# Minibinder variants against the MauD thioredoxin domain

The target is the thioredoxin domain of methylamine utilization protein MauD from Methylophilus methylotrophus.

Target sequence: PDVGERSPIFNVNTFDGEPVLVGRSITPGRPSLLMFTGPSCPICQKLLPIIRSVAAIEETDVILISDGTQAEHRQFLKDHPLDGELYVVSAEIGMRYQVSKVPYGVLLDQDGKILAKGLCNTREHVESLFETIREGHS

Starting binder sequence: SAMALANEIIRMILGAEGLSPKQRKKAAKVYIKTRKERRKLKKLPKKGAKKERRAILKKLKKFKAEAIRALQ

Folding the sequences together gives this model.
Amino acid sequence: PDVGERSPIFNVNTFDGEPVLVGRSITPGRPSLLMFTGPSCPICQKLLPIIRSVAAIEETDVILISDGTQAEHRQFLKDHPLDGELYVVSAEIGMRYQVSKVPYGVLLDQDGKILAKGLCNTREHVESLFETIREGHS
Amino acid sequence: SAMALANEIIRMILGAEGLSPKQRKKAAKVYIKTRKERRKLKKLPKKGAKKERRAILKKLKKFKAEAIRALQ
């Protein structure tokens, strides 16, 4: 799906078993940042605190979407405990978004409309996803 | 278990279709409260904290009833 379109809806569970609909708002009225990652991706690991910081400023829910083995994800979460993020393991979601490289971000508005998407290697890349929201168009 | 009940409530709300705006608002409040208690459960130590778990379970039982009413 492209910017301006509504996200497909995926009915999945987080790694720790919480039911979630990816593609719609998690907290009603809030945007959602889908961040595609890998459990052995060094850039993804370094970017996590940055993603958390930016999303907090932007009052946006974070969903980490990853692929890999159960053991890899257990190790990743042991080394990088979540602090409010949802963690979903699904190859299907990444394939539907045609994600070929990680870290990759997709920002959804409160209605599931794709506002921005792209590779994210730096804080500036993560911040740039939010430029449409911060422009304050009336 | 309290975790299983929290997940049940969340699944119930997320699976609901055809809600009026009033029903959506009520369901959203229960959803947010249930997720908050779920996060508290996740932070509790695996051993001990029996009182805290019982208190959360009691809240979640009330939230289940509230969710059922909201979805009517």
């Amino acid at each position: 799906p492209d910017v301006g379109e509504r996200s497909p809806i995926f009915n999945v569970n987080t790694f720790d078993g919480e039911p979630v609909l990816v593609g719609r708002s998690i907290t009603p009225g809030r945007p959602s940042l889908l961040m595609f990652t890998g459990p052995s991706c060094p850039i993804c690991q370094k970017l996590l605190p940055i993603i958390r910081s930016v999303a907090a400023i932007e009052e946006t829910d974070v969903i980490l979407i990853s692929d890999g083995t159960q053991a890899e994800h257990r190790q990743f979460l042991k080394d990088h405990p979540l602090d409010g993020e949802l963690y979903v393991v699904s190859a299907e979601i990444g394939m539907r978004y045609q994600v070929s490289k990680v870290p990759y971000g997709v920002l959804l508005d409160q209605d599931g409309k794709i506002l921005a998407k792209g590779l994210c290697n730096t804080r500036e890349h993560v911040e740039s996803l939010f430029e449409t929201i911060r422009e304050g168009h009336s | 278990s309290a975790m299983a009940l929290a997940n049940e409530i969340i699944r119930m709300i997320l699976g609901a279709e055809g809600l009026s705006p009033k029903q959506r608002k009520k369901a959203a409040k229960v959803y947010i409260k249930t997720r908050k208690e779920r996060r508290k459960l996740k932070k509790l130590p695996k051993k001990g904290a029996k009182k805290e778990r019982r208190a959360i379970l009691k809240k979640l039982k009330k939230f289940k009833a509230e969710a059922i009413r909201a979805l009517q």

All structures and binding effects described here are computed predictions, not laboratory measurements.

## p.Arg38Trp

With p.Arg38Trp, the binder is predicted to bind far more weakly than the starting design, which remains the template. Arg38, in helix 2, forms salt bridges with target Asp16 and Glu18, hydrogen-bonds to the Asp16 backbone and rests against Glu18. The tryptophan variant has no reliable placement on the target, probably because a bulky, neutral ring cannot replace a positive charge at this acidic patch.

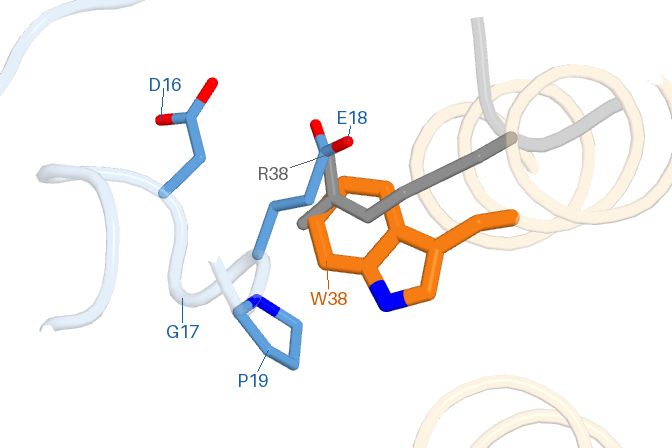
The p.Arg38Trp site, with the old side chain in gray, the new one in orange and target Asp16, Gly17, Glu18 and Pro19 in blue. Throughout, dashed lines are the polar contacts of just the one model drawn; some don't hold up in repeat predictions, and the text doesn't count them.

## p.Gly15Ser

Predicted binding is essentially unchanged by p.Gly15Ser in helix 1. Neither residue keeps a contact with the target. Binder Arg11 gains a hydrogen bond to target Asn13, without evident benefit, and the template keeps Gly15.

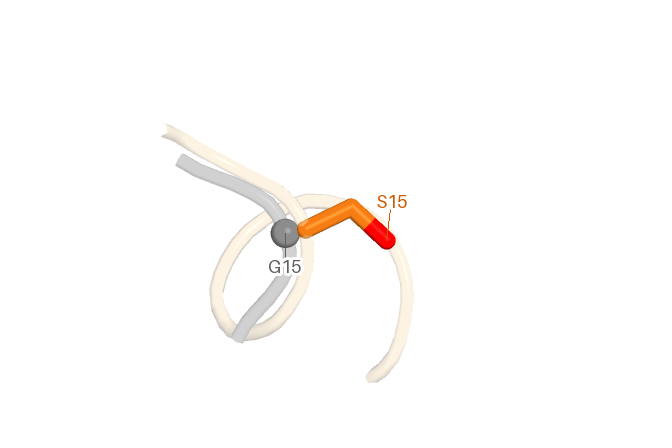
The p.Gly15Ser site, with no target residue near enough to draw.

## p.Arg24Lys

The p.Arg24Lys variant is predicted to bind more tightly and becomes the template. The arginine in helix 2 makes no lasting contact, whereas lysine lies against target Pro28 and hydrogen-bonds to target Gln110. Binder Ile13 also reaches Pro28, and the backbones of binder Leu14 and Ala16 gain hydrogen bonds to the target's own Arg24. Since the charge is conserved, the benefit plausibly comes from a better fit along this target loop.

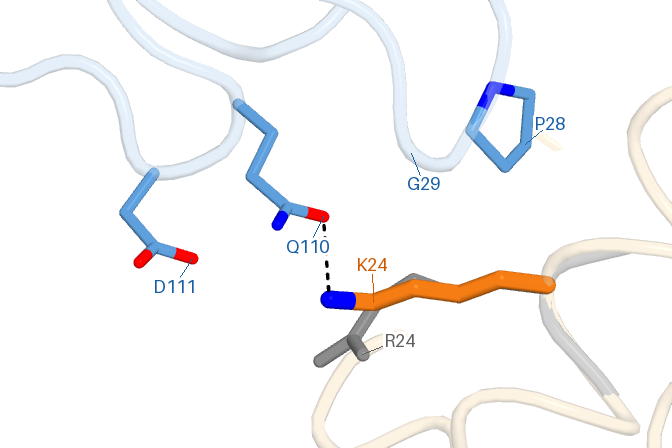
The p.Arg24Lys site near target Pro28, Gly29, Gln110 and Asp111, with the old binder superimposed on the new pose.

## p.Arg35Gln

The helix 2 change p.Arg35Gln gives a binder predicted to bind much more weakly. In the template, Arg35 forms a salt bridge with target Glu18, lies against Glu18 and Leu86, and hydrogen-bonds to the backbone of target Gly84. Glutamine is shorter and uncharged, which may explain why no dependable complex emerges. Arg35 stays.

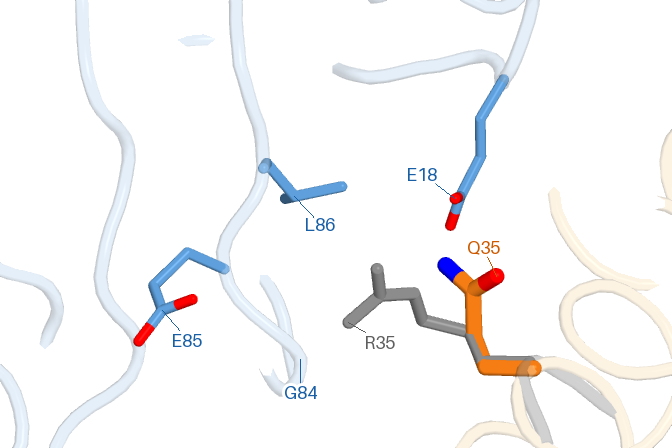
The p.Arg35Gln variant overlaid on the template's pose, beside target Glu18, Gly84, Glu85 and Leu86.

## p.Lys24Phe

Carrying p.Lys24Phe, the binder is predicted to bind far more weakly, so the template keeps lysine. Lys24 touches target Pro28 and Gln110, while the phenylalanine variant cannot be positioned with confidence. Aromatic rings often stack well on proline, but this one may be too broad and rigid for the space between the target loops.

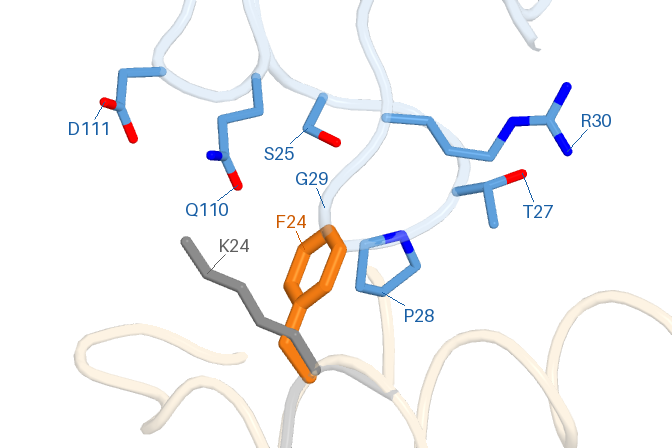
The p.Lys24Phe variant overlaid on the template's pose, with target residues including Thr27, Pro28, Gly29 and Gln110.

## p.Asn7Val

The p.Asn7Val variant is predicted to bind much more weakly and is set aside. Asn7, in helix 1, sits against target Pro19; with valine, the binding arrangement is uncertain. That contact alone does not explain so large a loss. Asparagine can also hydrogen-bond to the backbone of target Gly17, as it does in the starting design, so its polar amide may matter.

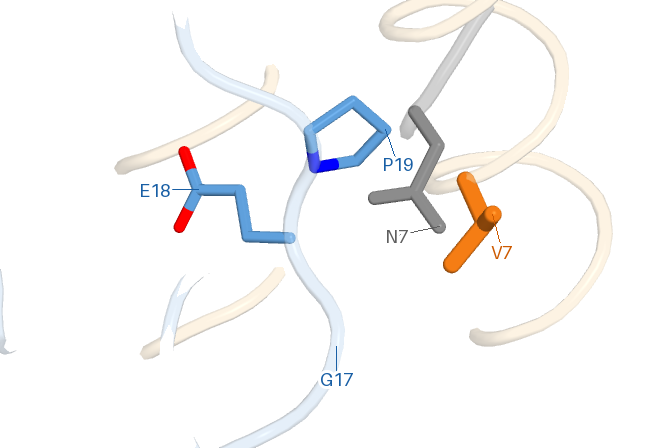
The p.Asn7Val site beside target Gly17, Glu18 and Pro19.

## p.Ala27Gly

After p.Ala27Gly in helix 2, the binder is predicted to bind more weakly. The alanine methyl group touches target Pro28, and glycine offers no replacement. Binder Ile13 also leaves Pro28, and the backbones of binder Leu14 and Ala16 lose their bonds to target Arg24.

New contacts from binder Asn7, Ile32 and Lys42 to target Gly17, Pro28 and Asp16, respectively, do not appear to compensate. Lost packing and a more flexible helix could both contribute. Ala27 is retained.

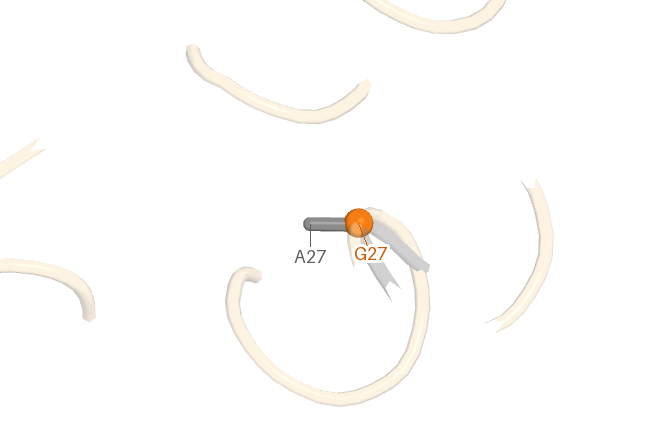
The p.Ala27Gly site, with the old binder superimposed on the new pose and no target residue near enough to draw.

## p.Glu17Gln

With p.Glu17Gln, the binder is predicted to bind about as tightly as the template. Glu17, in the loop between the binder's helices, forms a salt bridge with target Arg24, which neutral glutamine only grazes. The charge pair therefore seems to add little, as is common for salt bridges open to water. The change is not carried forward.

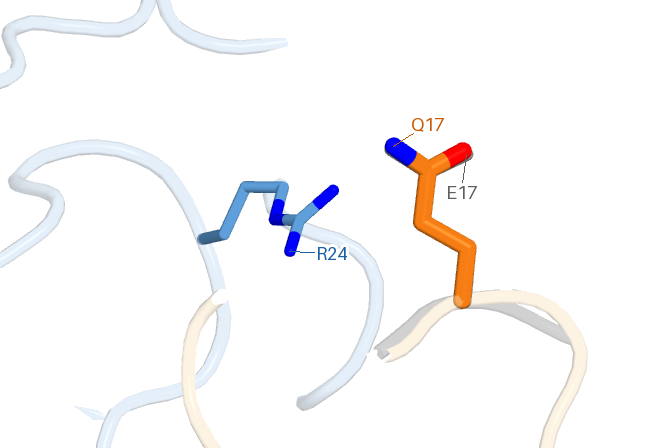
The p.Glu17Gln site beside target Arg24.

## p.Arg35Phe

A binder bearing p.Arg35Phe is predicted to bind far more weakly. No trustworthy arrangement replaces the one in which Arg35 engages target Glu18, Gly84 and Leu86. Phenylalanine could in principle pack against leucine, but it supplies neither a charge nor a hydrogen-bond donor, suggesting that hydrophobic bulk is insufficient here. The template is unchanged.

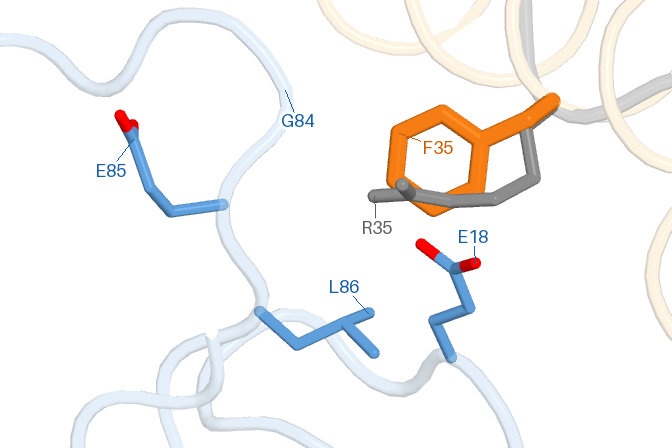
The p.Arg35Phe variant overlaid on the template's pose, near target Glu18, Gly84, Glu85 and Leu86.

## p.Arg35Lys

The p.Arg35Lys variant is predicted to bind much more weakly and is not kept. Lysine preserves the salt bridge to target Glu18 but loses the packing against Glu18 and Leu86 and the bond to the Gly84 backbone. Binder Ile13 parts from target Pro28, and the backbone bonds to target Arg24 disappear, although binder Lys42 gains a salt bridge with target Asp16.

Charge alone thus appears inadequate. Arginine's flat guanidinium group can donate hydrogen bonds across a wider span, probably letting it hold Glu18 and Gly84 together.

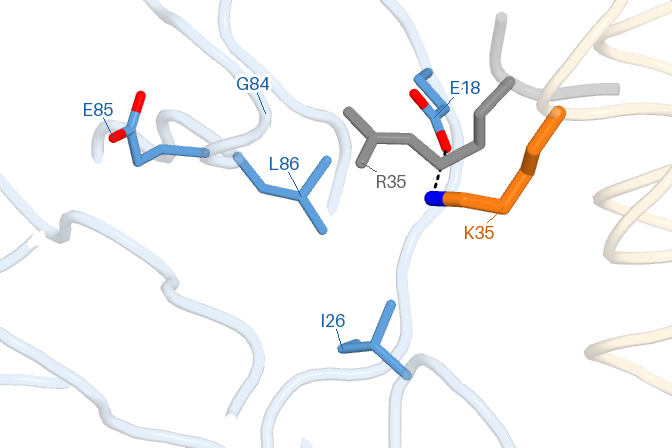
The p.Arg35Lys site with target Glu18, Ile26, Gly84, Glu85 and Leu86.

## p.Ile10Ser

With p.Ile10Ser in helix 1, the design is predicted to bind far more weakly. Ile10 covers target Glu18 and Pro19, whereas serine reaches only Pro19, and the binder shifts. Binder Ile32 picks up target Pro28 and binder Lys42 pairs with target Asp16, but the Ile13 contact with Pro28 and the backbone bonds to target Arg24 are lost. A small polar residue probably leaves too little surface to seat the helix. Ile10 stays.

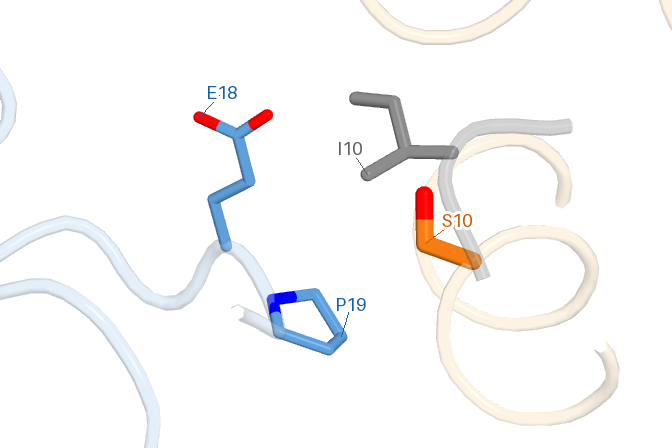
The p.Ile10Ser site beside target Glu18 and Pro19.

## p.Ile10Val

The change p.Ile10Val yields a variant predicted to bind much more weakly, and the template again keeps isoleucine. Valine touches target Pro19 but misses Glu18. Binder Glu17 now leans on target Arg24, yet the backbone bonds to that arginine vanish, as does the contact of binder Tyr31 with target Pro28. Valine is also hydrophobic and branched, so isoleucine's extra reach seems to be what counts.

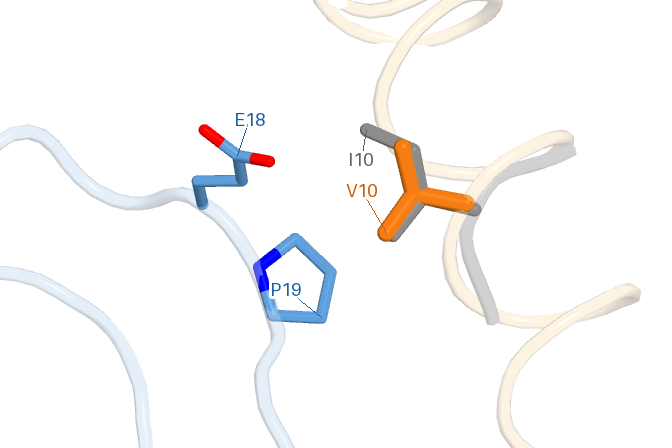
The p.Ile10Val site beside target Glu18 and Pro19.

## p.Tyr31Glu

The p.Tyr31Glu variant is predicted to bind far more weakly and is dropped. Tyr31, in helix 2, spreads across target Ile26, Thr27 and Pro28. Glutamate instead forms a salt bridge with target Arg24, and the binder moves. Binder Ile10 loses target Glu18, Ile13 loses target Pro28, and the Leu14 backbone loses target Arg24. The new charge pair is apparently a poor substitute for the ring's broad packing surface.

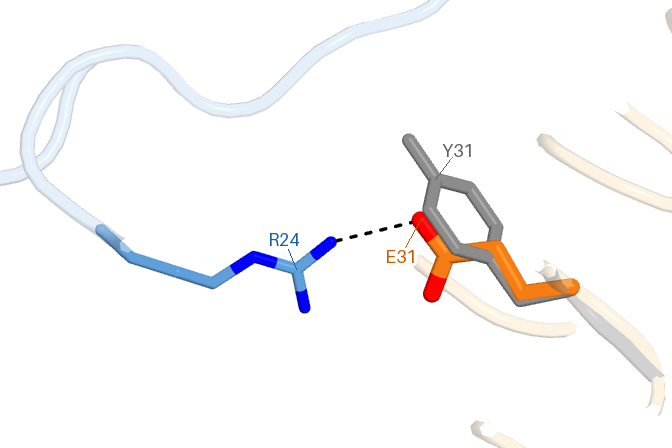
The p.Tyr31Glu site near target Arg24, with the old binder superimposed on the new pose.

## p.Arg35Asn

Following p.Arg35Asn, the binder is predicted to bind much more weakly. Its position on the target is unresolved. Asparagine is neutral and presumably too short to link target Glu18, Gly84 and Leu86 as arginine does, in keeping with the other replacements here. The template retains Arg35.

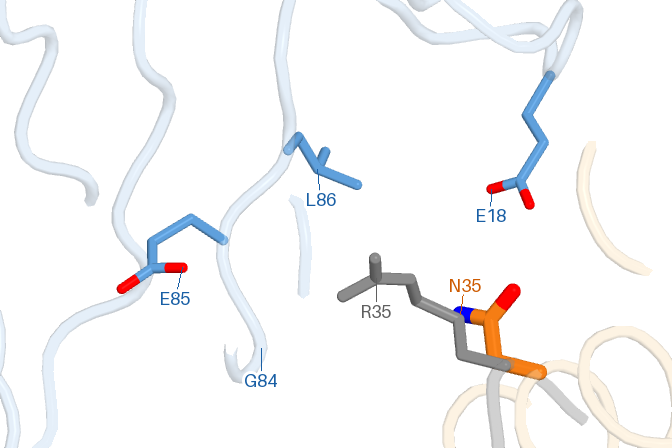
The p.Arg35Asn site with target Glu18, Gly84, Glu85 and Leu86.

## p.Leu14Gln

With p.Leu14Gln in helix 1, the binder is predicted to bind more tightly, and this variant becomes the template. Leucine lies against target Pro19, Val20 and Leu21. Glutamine keeps the Leu21 packing and the backbone bond to target Arg24, while adding hydrogen bonds to the backbones of target Leu21 and Ile26.

This seemingly hydrophobic site thus offers polar main-chain partners. Satisfying them probably outweighs the lost packing, including that of binder Tyr31 against target Pro28.

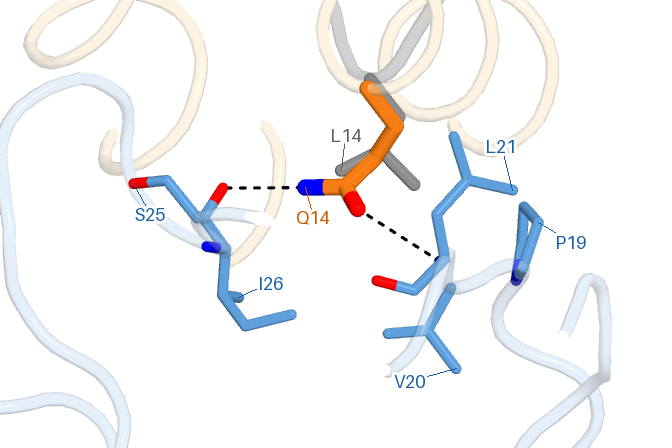
The p.Leu14Gln site among target Pro19, Val20, Leu21, Ser25 and Ile26.

## p.Lys24Leu

The change p.Lys24Leu leaves predicted binding about the same. Leucine gives up the hydrogen bond to target Gln110 but keeps Pro28 and adds Gly29, while binder Ala28 and Tyr31 gain contact with Pro28. Packing from a nonaromatic side chain can apparently stand in for the polar bond. The template keeps Lys24.

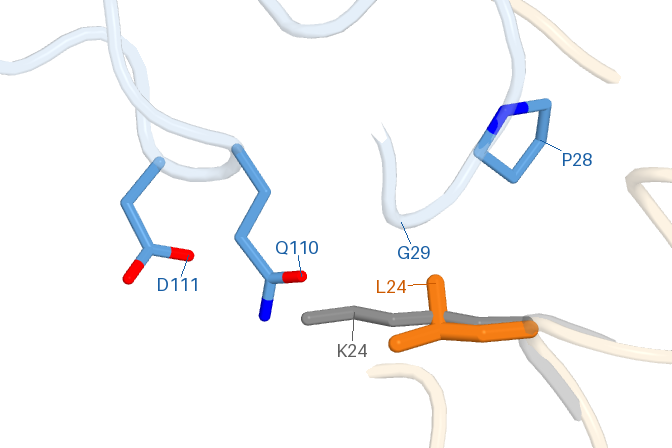
The p.Lys24Leu site near target Pro28, Gly29, Gln110 and Asp111.

## Final design: p.Arg24Lys with p.Leu14Gln

The best design carries p.Arg24Lys and p.Leu14Gln. It is predicted to bind far more tightly than the starting design, and its interface is modelled with confidence.

Final binder sequence: SAMALANEIIRMIQGAEGLSPKQKKKAAKVYIKTRKERRKLKKLPKKGAKKERRAILKKLKKFKAEAIRALQ

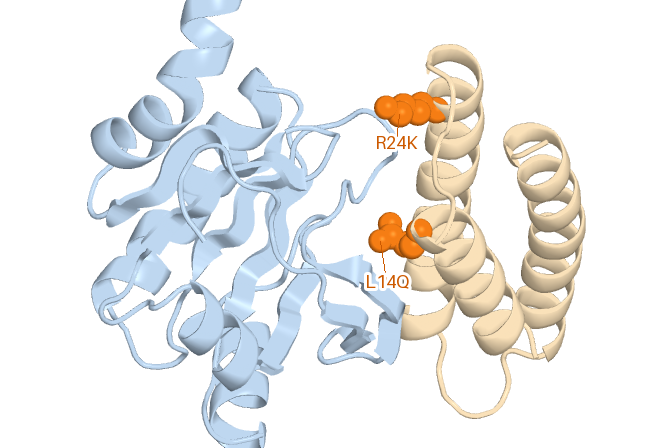
The whole final complex, with the target in pale blue, the binder in pale orange and the side chains that differ from the start as orange spheres.

## What the target wants from a binder

At the acidic patch of target Asp16 and Glu18, the predictions favor arginine at binder positions 35 and 38. Beside target Pro19, they favor asparagine at binder position 7 and the full length of isoleucine at 10. At binder position 14, they prefer glutamine, whose amide can bond to the backbones of target Leu21 and Ile26.

Along the target loop from Ile26 to Pro28, the predictions favor close packing from binder Tyr31 and Ala27, with lysine or leucine at 24. Contact between binder Ile13 and target Pro28, and bonds from the binder backbone to target Arg24, tend to accompany tighter predicted binding. Binder positions 15 and 17 tolerate the changes tried.

The predictions argue against replacing Arg35, even with lysine, and against shortening Ile10. They also disfavor valine at binder position 7, glycine at 27, glutamate at 31 and the aromatic rings tried at 24 and 38.